The binder covers an exposed β-strand and its flanking helices on a TIGR04282 family arsenosugar biosynthesis glycosyltransferase from Alicyclobacillus. The structures and binding changes described here all come from computation, not experiment.

Target sequence: MNTAVVMLSKSPIVDCCKTRLTGKLTQQQANGLQTALIEDIFGNILPENEYDLWVAAPTFESLNYFQRFTCRLLVQCGNDLGEKMKDLTDQLFSQGYGKVILIGSDMPLMTSGMLMDAIRHLDTCDCVIGPAADGGYYLIGMCRRIPEIFCGVDWSTDKVLRQTVQTLDSASLRHNQLPVHRDMDEWYDLVYYTSAEFAIPIPNTSRWLQQHCL

Starting 64-residue minibinder: MELVINYPVKDRKPEEVIEEVAKDAKEMVESNPNEKLLSIEGEIKEQMGRKYVVIEAEVEKDEN

A model of the two together, with the target as the first chain:
Amino acid sequence: MNTAVVMLSKSPIVDCCKTRLTGKLTQQQANGLQTALIEDIFGNILPENEYDLWVAAPTFESLNYFQRFTCRLLVQCGNDLGEKMKDLTDQLFSQGYGKVILIGSDMPLMTSGMLMDAIRHLDTCDCVIGPAADGGYYLIGMCRRIPEIFCGVDWSTDKVLRQTVQTLDSASLRHNQLPVHRDMDEWYDLVYYTSAEFAIPIPNTSRWLQQHCL
Amino acid sequence: MELVINYPVKDRKPEEVIEEVAKDAKEMVESNPNEKLLSIEGEIKEQMGRKYVVIEAEVEKDEN
């Protein structure tokens, strides 16, 4: 059964990344952090034969950066994050994928092992969620279209995971969760990642942190 | 290797969008000196009332 993994990401070359950090960083420095995150994530999820990797970026110009990786490309469409994710899953299921997994570009500990765990959960569940420490999720996967989970969600709040689970429960859809992980979005997150050691290699992110936060 | 790009049409004429995106995809490949464009095709697809362009290109890359 074919699986699509889609990373939603801005381009660190042409877009403005990590804007919540520009109170302490220049925009160029913040974009540099996004580059490091993307490189570490790709280093940990490629190469794999068990899924096709896609990148969904905001504009056609944003796609150019991602040519450097082995992946397929999409331009995001929608007025908010939910509409964008709904559109992505609509397109990919219609292309014949049996499973679609959406991930962000902000959690550098993402690995192919985590993606394989998500794929395995979808053999027995309708939806799998990787919960983020901030009340959102770093991963959401499904084995069929579930457009309702992208509707009525207060994006960018700590309510996102709860609202998503409530919709799944109300629709009597089976779901499981992966371990909790932390996105790198705010200064506190940078401090967390600077102060800890991880079994999963994040050399580009660690180098960036050493240069700009220590 | 294969380059695949999905691009939303939105409120524009599909024929204009496919021509524009195909041109931009060709330029994107040709701007990379390690890549050679072997073929490029485009088509218009519709899903749930929304139209999008799918560009598929065969690209030869140098691995040196």

Binder V4 and N6 form backbone hydrogen bonds with the target strand at L73 and V75. On one side, the binder's first strand and helix gather around target F60. On the other, binder residues 47 to 52 face the polar helix bearing target D87, D90, Q91 and S94. Each round makes substitutions in the incumbent, the best design so far.

Round 1 tests M28T+E35Q. Binder M28 lies against target F60, N64 and Q67, and binder E35 hydrogen-bonds to that same Q67. With these substitutions, the binder is predicted to bind far worse. No reliable complex emerges. Threonine may be too short to replace methionine's nonpolar reach, but the two changes cannot be separated.

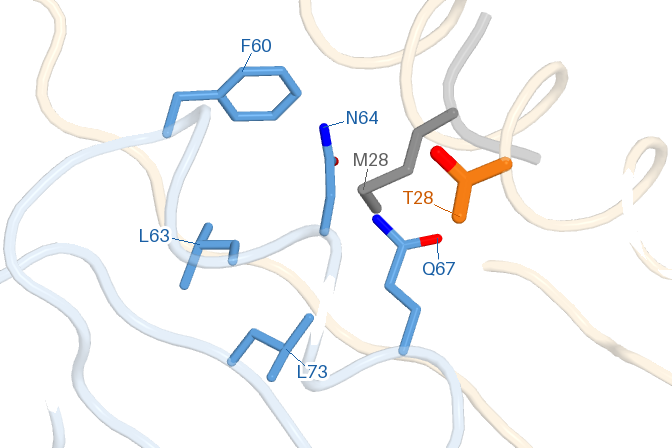
M28T near target F60, N64 and Q67, with the old side chain gray, the new one orange and target residues blue. Here and below, any dashes link polar atoms that lie close in one sampled model; the text goes by what most predictions agree on, which may be fewer bonds.

Round 2 makes Y7V, at a binder strand position touching target F60 and V75. As a result, predicted affinity decreases. Valine reaches both residues, but probably buries less of their hydrophobic surface than the aromatic ring does.

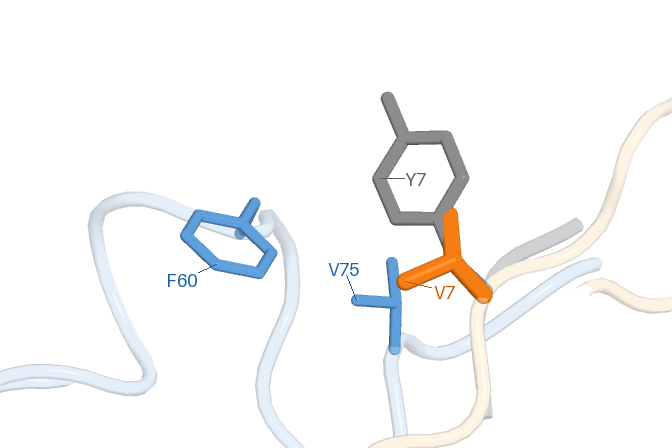
Y7V beside target F60 and V75.

Round 3 introduces K10Q+M48D in the binder's loops, where K10 touches target C77 and M48 touches target D90. The variant is expected to surpass the incumbent, and replaces it. Q10 keeps the contact with target C77, while D48 forms a salt bridge with target R145 despite the nearby negative charge of D90. Binder N6 and Y52 gain hydrogen bonds to target Q95 and S94, respectively, and binder Q47 loses its bond to S94. The salt bridge is a plausible contributor, though neither substitution is tested alone.

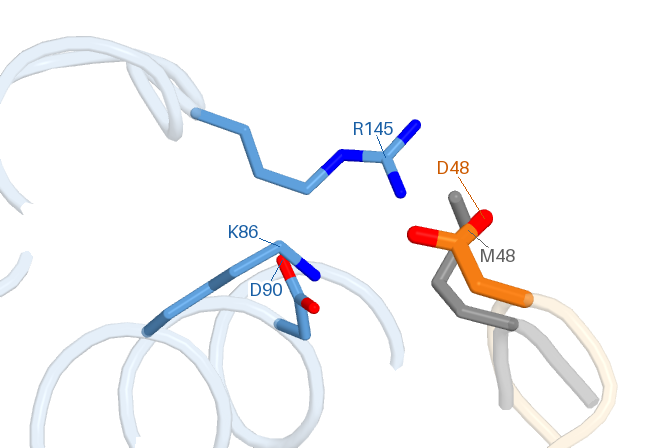
M48D among target K86, D90 and R145.

Round 4 combines N32D+Q47Y. Binder N32 only grazes target Q67, while binder Q47 rests on target D90 and S94. This variant is predicted to rank above the incumbent as a binder, and both substitutions are kept. D32 has no persistent target contact, whereas Y47 retains the glutamine's partners and also touches and hydrogen-bonds to target R145. The added contact may explain the gain, but an indirect effect of D32 remains possible.

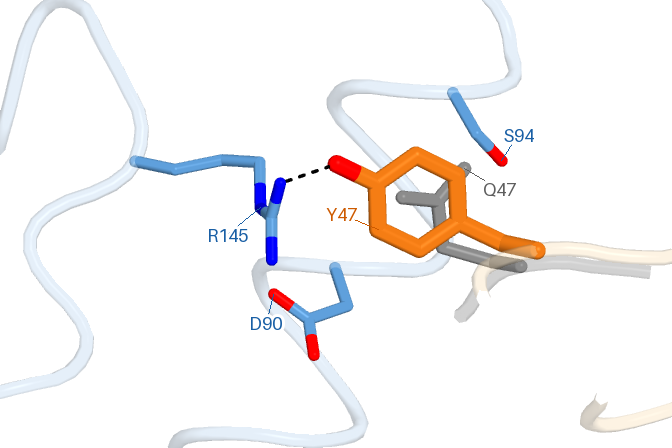
Q47Y with target D90, S94 and R145.

Round 5 tests P8L+M28Y. Binder P8 sits against target V75 and C77, and binder M28 against target F60, N64 and Q67. So altered, the binder is expected to bind much more weakly, and it adopts no dependable docking position. Either larger side chain could crowd a closely fitted site.

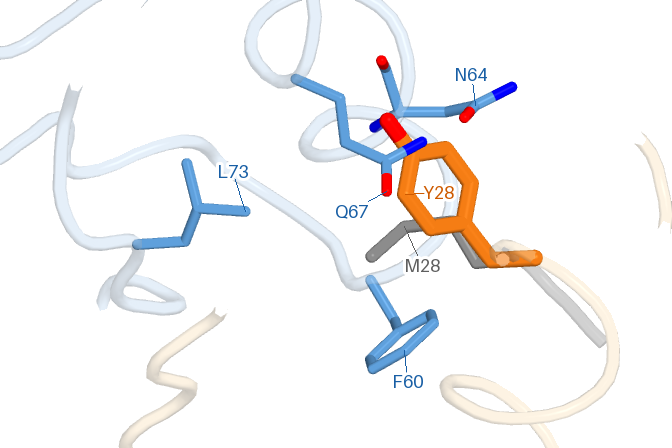
M28Y near target F60, N64 and Q67, with the variant laid onto the earlier design's pose.

Round 6 makes Y47V, replacing the binder tyrosine that contacts target D90, S94 and R145. Predicted affinity increases, and this variant becomes the incumbent. V47 gives up target R145 and lies against D90, Q91 and S94. The tyrosine's hydrogen bond thus appears dispensable. A compact, β-branched residue may suit the binder strand and fit the target helix more snugly.

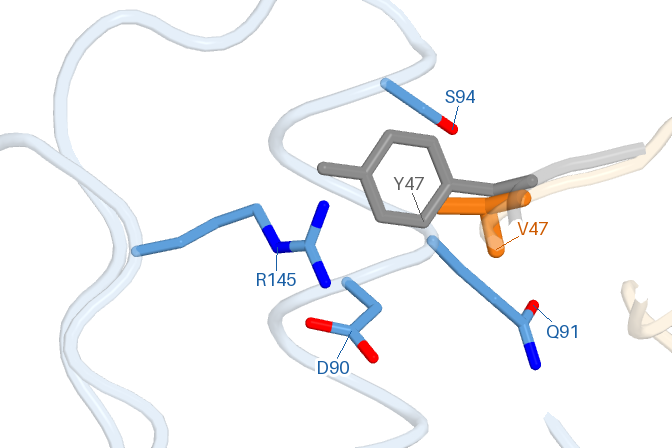
Y47V with target D90, Q91, S94 and R145.

Round 7 introduces I18L+K61R at binder positions with no steady target contact in the incumbent. The variant is expected to roughly equal the incumbent in binding, and is not adopted. L18 stays off the target and R61 just brushes target Q67, consistent with conservative changes outside the main interface.

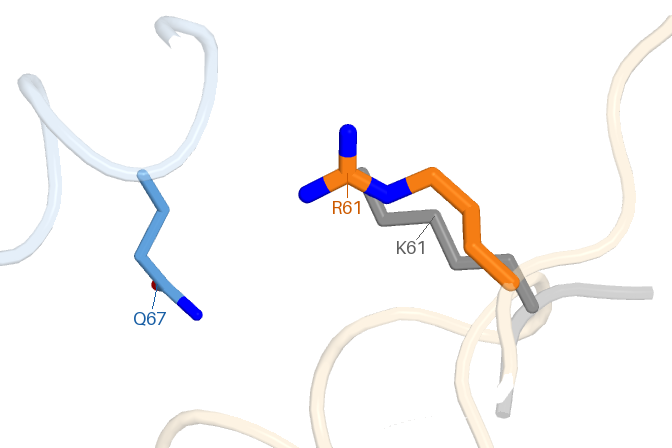
K61R near target Q67.

Round 8 tests K61R alone, again replacing a binder lysine without a lasting partner on the target. The variant likely ranks alongside the incumbent, which stays. This time R61 makes no steady contact, suggesting that its approach to target Q67 is incidental.

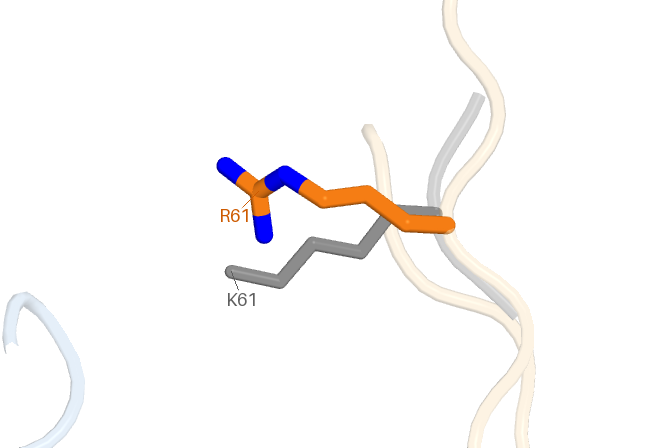
K61R, with no target residue close enough to be drawn.

Round 9 pairs A25W+V47Q. Binder A25 lightly touches target F60, and binder V47 meets target D90, Q91 and S94. This binder is predicted to bind far worse, and no trustworthy complex is obtained. Glutamine at 47 allowed docking in earlier designs, so suspicion falls on the bulky tryptophan, although reversing the valine may also cost something.

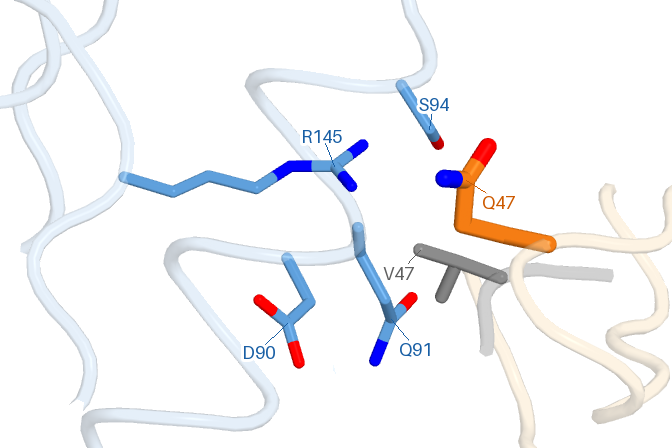
V47Q with target D90, Q91, S94 and R145.

Round 10 makes R50K, where the binder arginine forms a salt bridge with target D87. Predicted affinity approximately holds, and the incumbent is retained. Lysine preserves the bridge, although binder V47 loses contact with target Q91 and S94. Either positive side chain appears adequate.

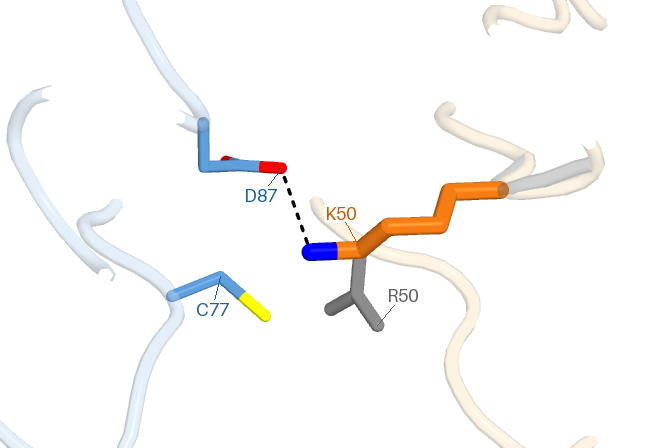
R50K near target C77 and D87.

Round 11 combines E2D+P8L. Binder E2 skims target R72, and binder P8 touches target V75 and C77. The variant is expected to fall far short of the incumbent in binding. D2 loses its marginal contact, and L8 keeps target C77 but not V75. Binder L3 and K61 pick up contacts, while binder N6, V21 and V47 lose theirs with target Q95, F60 and Q91, respectively. Leucine may shift the whole docking arrangement, which would fit round 5, but P8L is not isolated in either round.

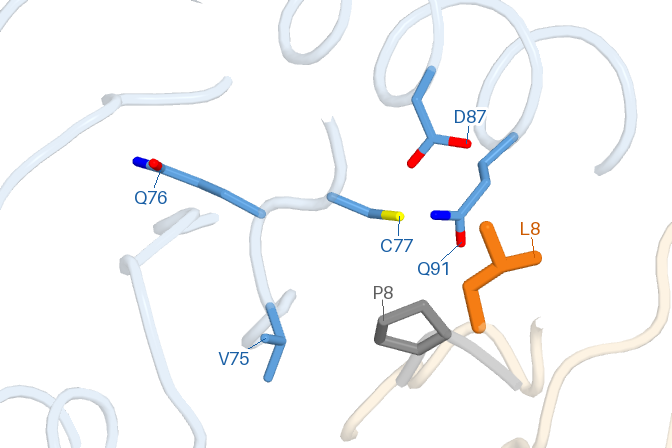
P8L near target V75, Q76 and C77.

Round 12 tests I5Y+Y7W. Both binder residues contact target F60, with I5 also touching target L73 and Y7 touching target V75. The variant is predicted to rank far below the incumbent as a binder, and its placement on the target is uncertain. Enlarging both neighbors may overfill the space around target F60 and disrupt strand pairing.

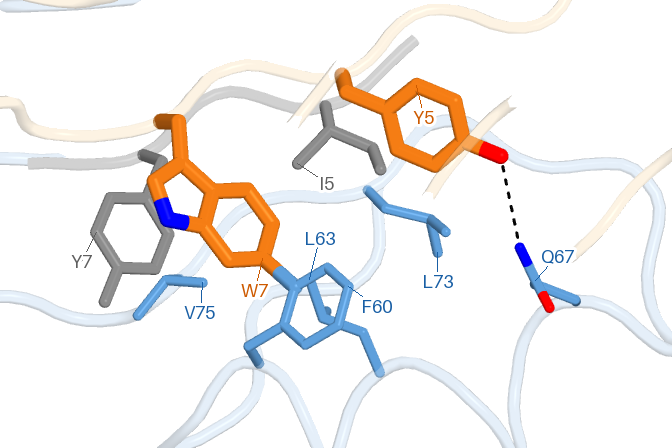
I5Y+Y7W around target F60, L73 and V75.

Round 13 introduces D48E+Y52L. Binder D48 bridges to target R145, while binder Y52 lies on target Q91 and hydrogen-bonds to S94 and Q95. The resulting binder is predicted to bind worse. E48 keeps the salt bridge and touches target D90. L52 still meets target Q91 but cannot make the tyrosine's hydrogen bonds, and binder V47 loses Q91. The missing hydroxyl is a reasonable explanation, though the longer acid could contribute.

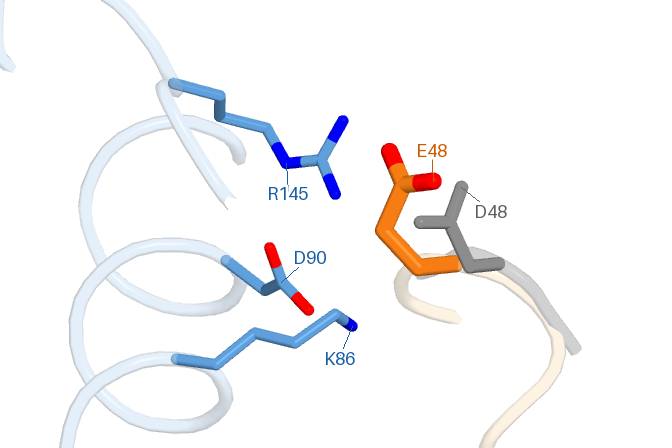
D48E among target K86, D90 and R145.

Round 14 pairs A25L+Y52R, changing the binder alanine at the edge of target F60 and the binder tyrosine that engages target Q91, S94 and Q95. Predicted affinity drops sharply. L25 still only grazes target F60. R52 keeps target Q91, forms a salt bridge with D87 and hydrogen-bonds to the V75 backbone, but leaves S94 and Q95. Binder N6 loses target W54, Q91 and Q95, and binder R50 now sits near the like charge of target R145. The new bonds may not repay the disrupted polar network, and leucine could add strain.

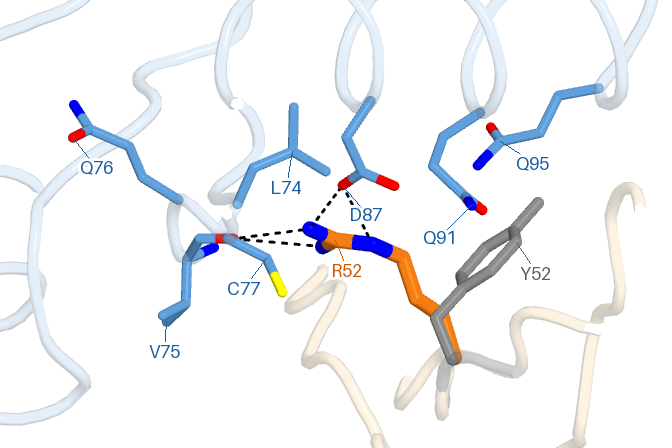
Y52R near target V75, D87, Q91 and Q95.

Round 15 makes E35T, at a binder glutamate that now has only glancing contact with target Q67. The variant is expected to about match the incumbent in binding, and is not adopted. T35 has no steady target contact. This tolerance points toward M28T as the costlier change in round 1, although the background differs.

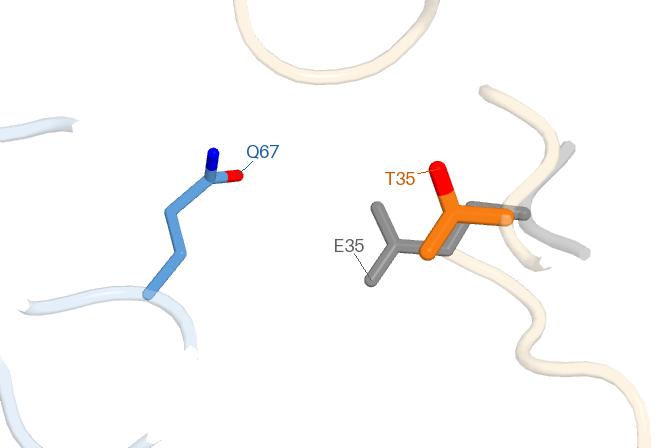
E35T near target Q67.

The best design is that of round 6, which carries K10Q+N32D+Q47V+M48D relative to the start and is predicted to bind far better, with a confidently modelled interface.

Final sequence: MELVINYPVQDRKPEEVIEEVAKDAKEMVESDPNEKLLSIEGEIKEVDGRKYVVIEAEVEKDEN

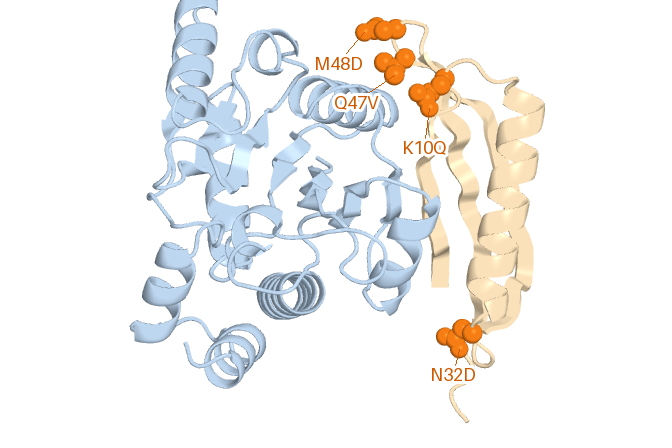
The final complex, with the target pale blue, the binder pale orange and side chains that differ from the start as orange spheres.

The predictions favor a binder that pairs its backbone with target L73 and V75 through V4 and N6, and surrounds target F60 with I5, Y7, V21, D24 and M28. Tyrosine is preferred to valine at binder position 7. Proline at 8, a small residue at 25 and methionine at 28 are worth keeping, though that evidence comes from paired substitutions. Against the target's polar helix, the favored binder residues are a compact valine at 47, an acid at 48 for target R145, arginine or lysine at 50 for target D87, and tyrosine at 52, which shares the polar contacts to target Q91, S94 and Q95 with binder N6. Binder positions 18, 35 and 61 tolerate the changes tried. The predictions disfavor added bulk around target F60 and V75, and trading the hydrogen bonds of binder N6 and Y52 for a new salt bridge.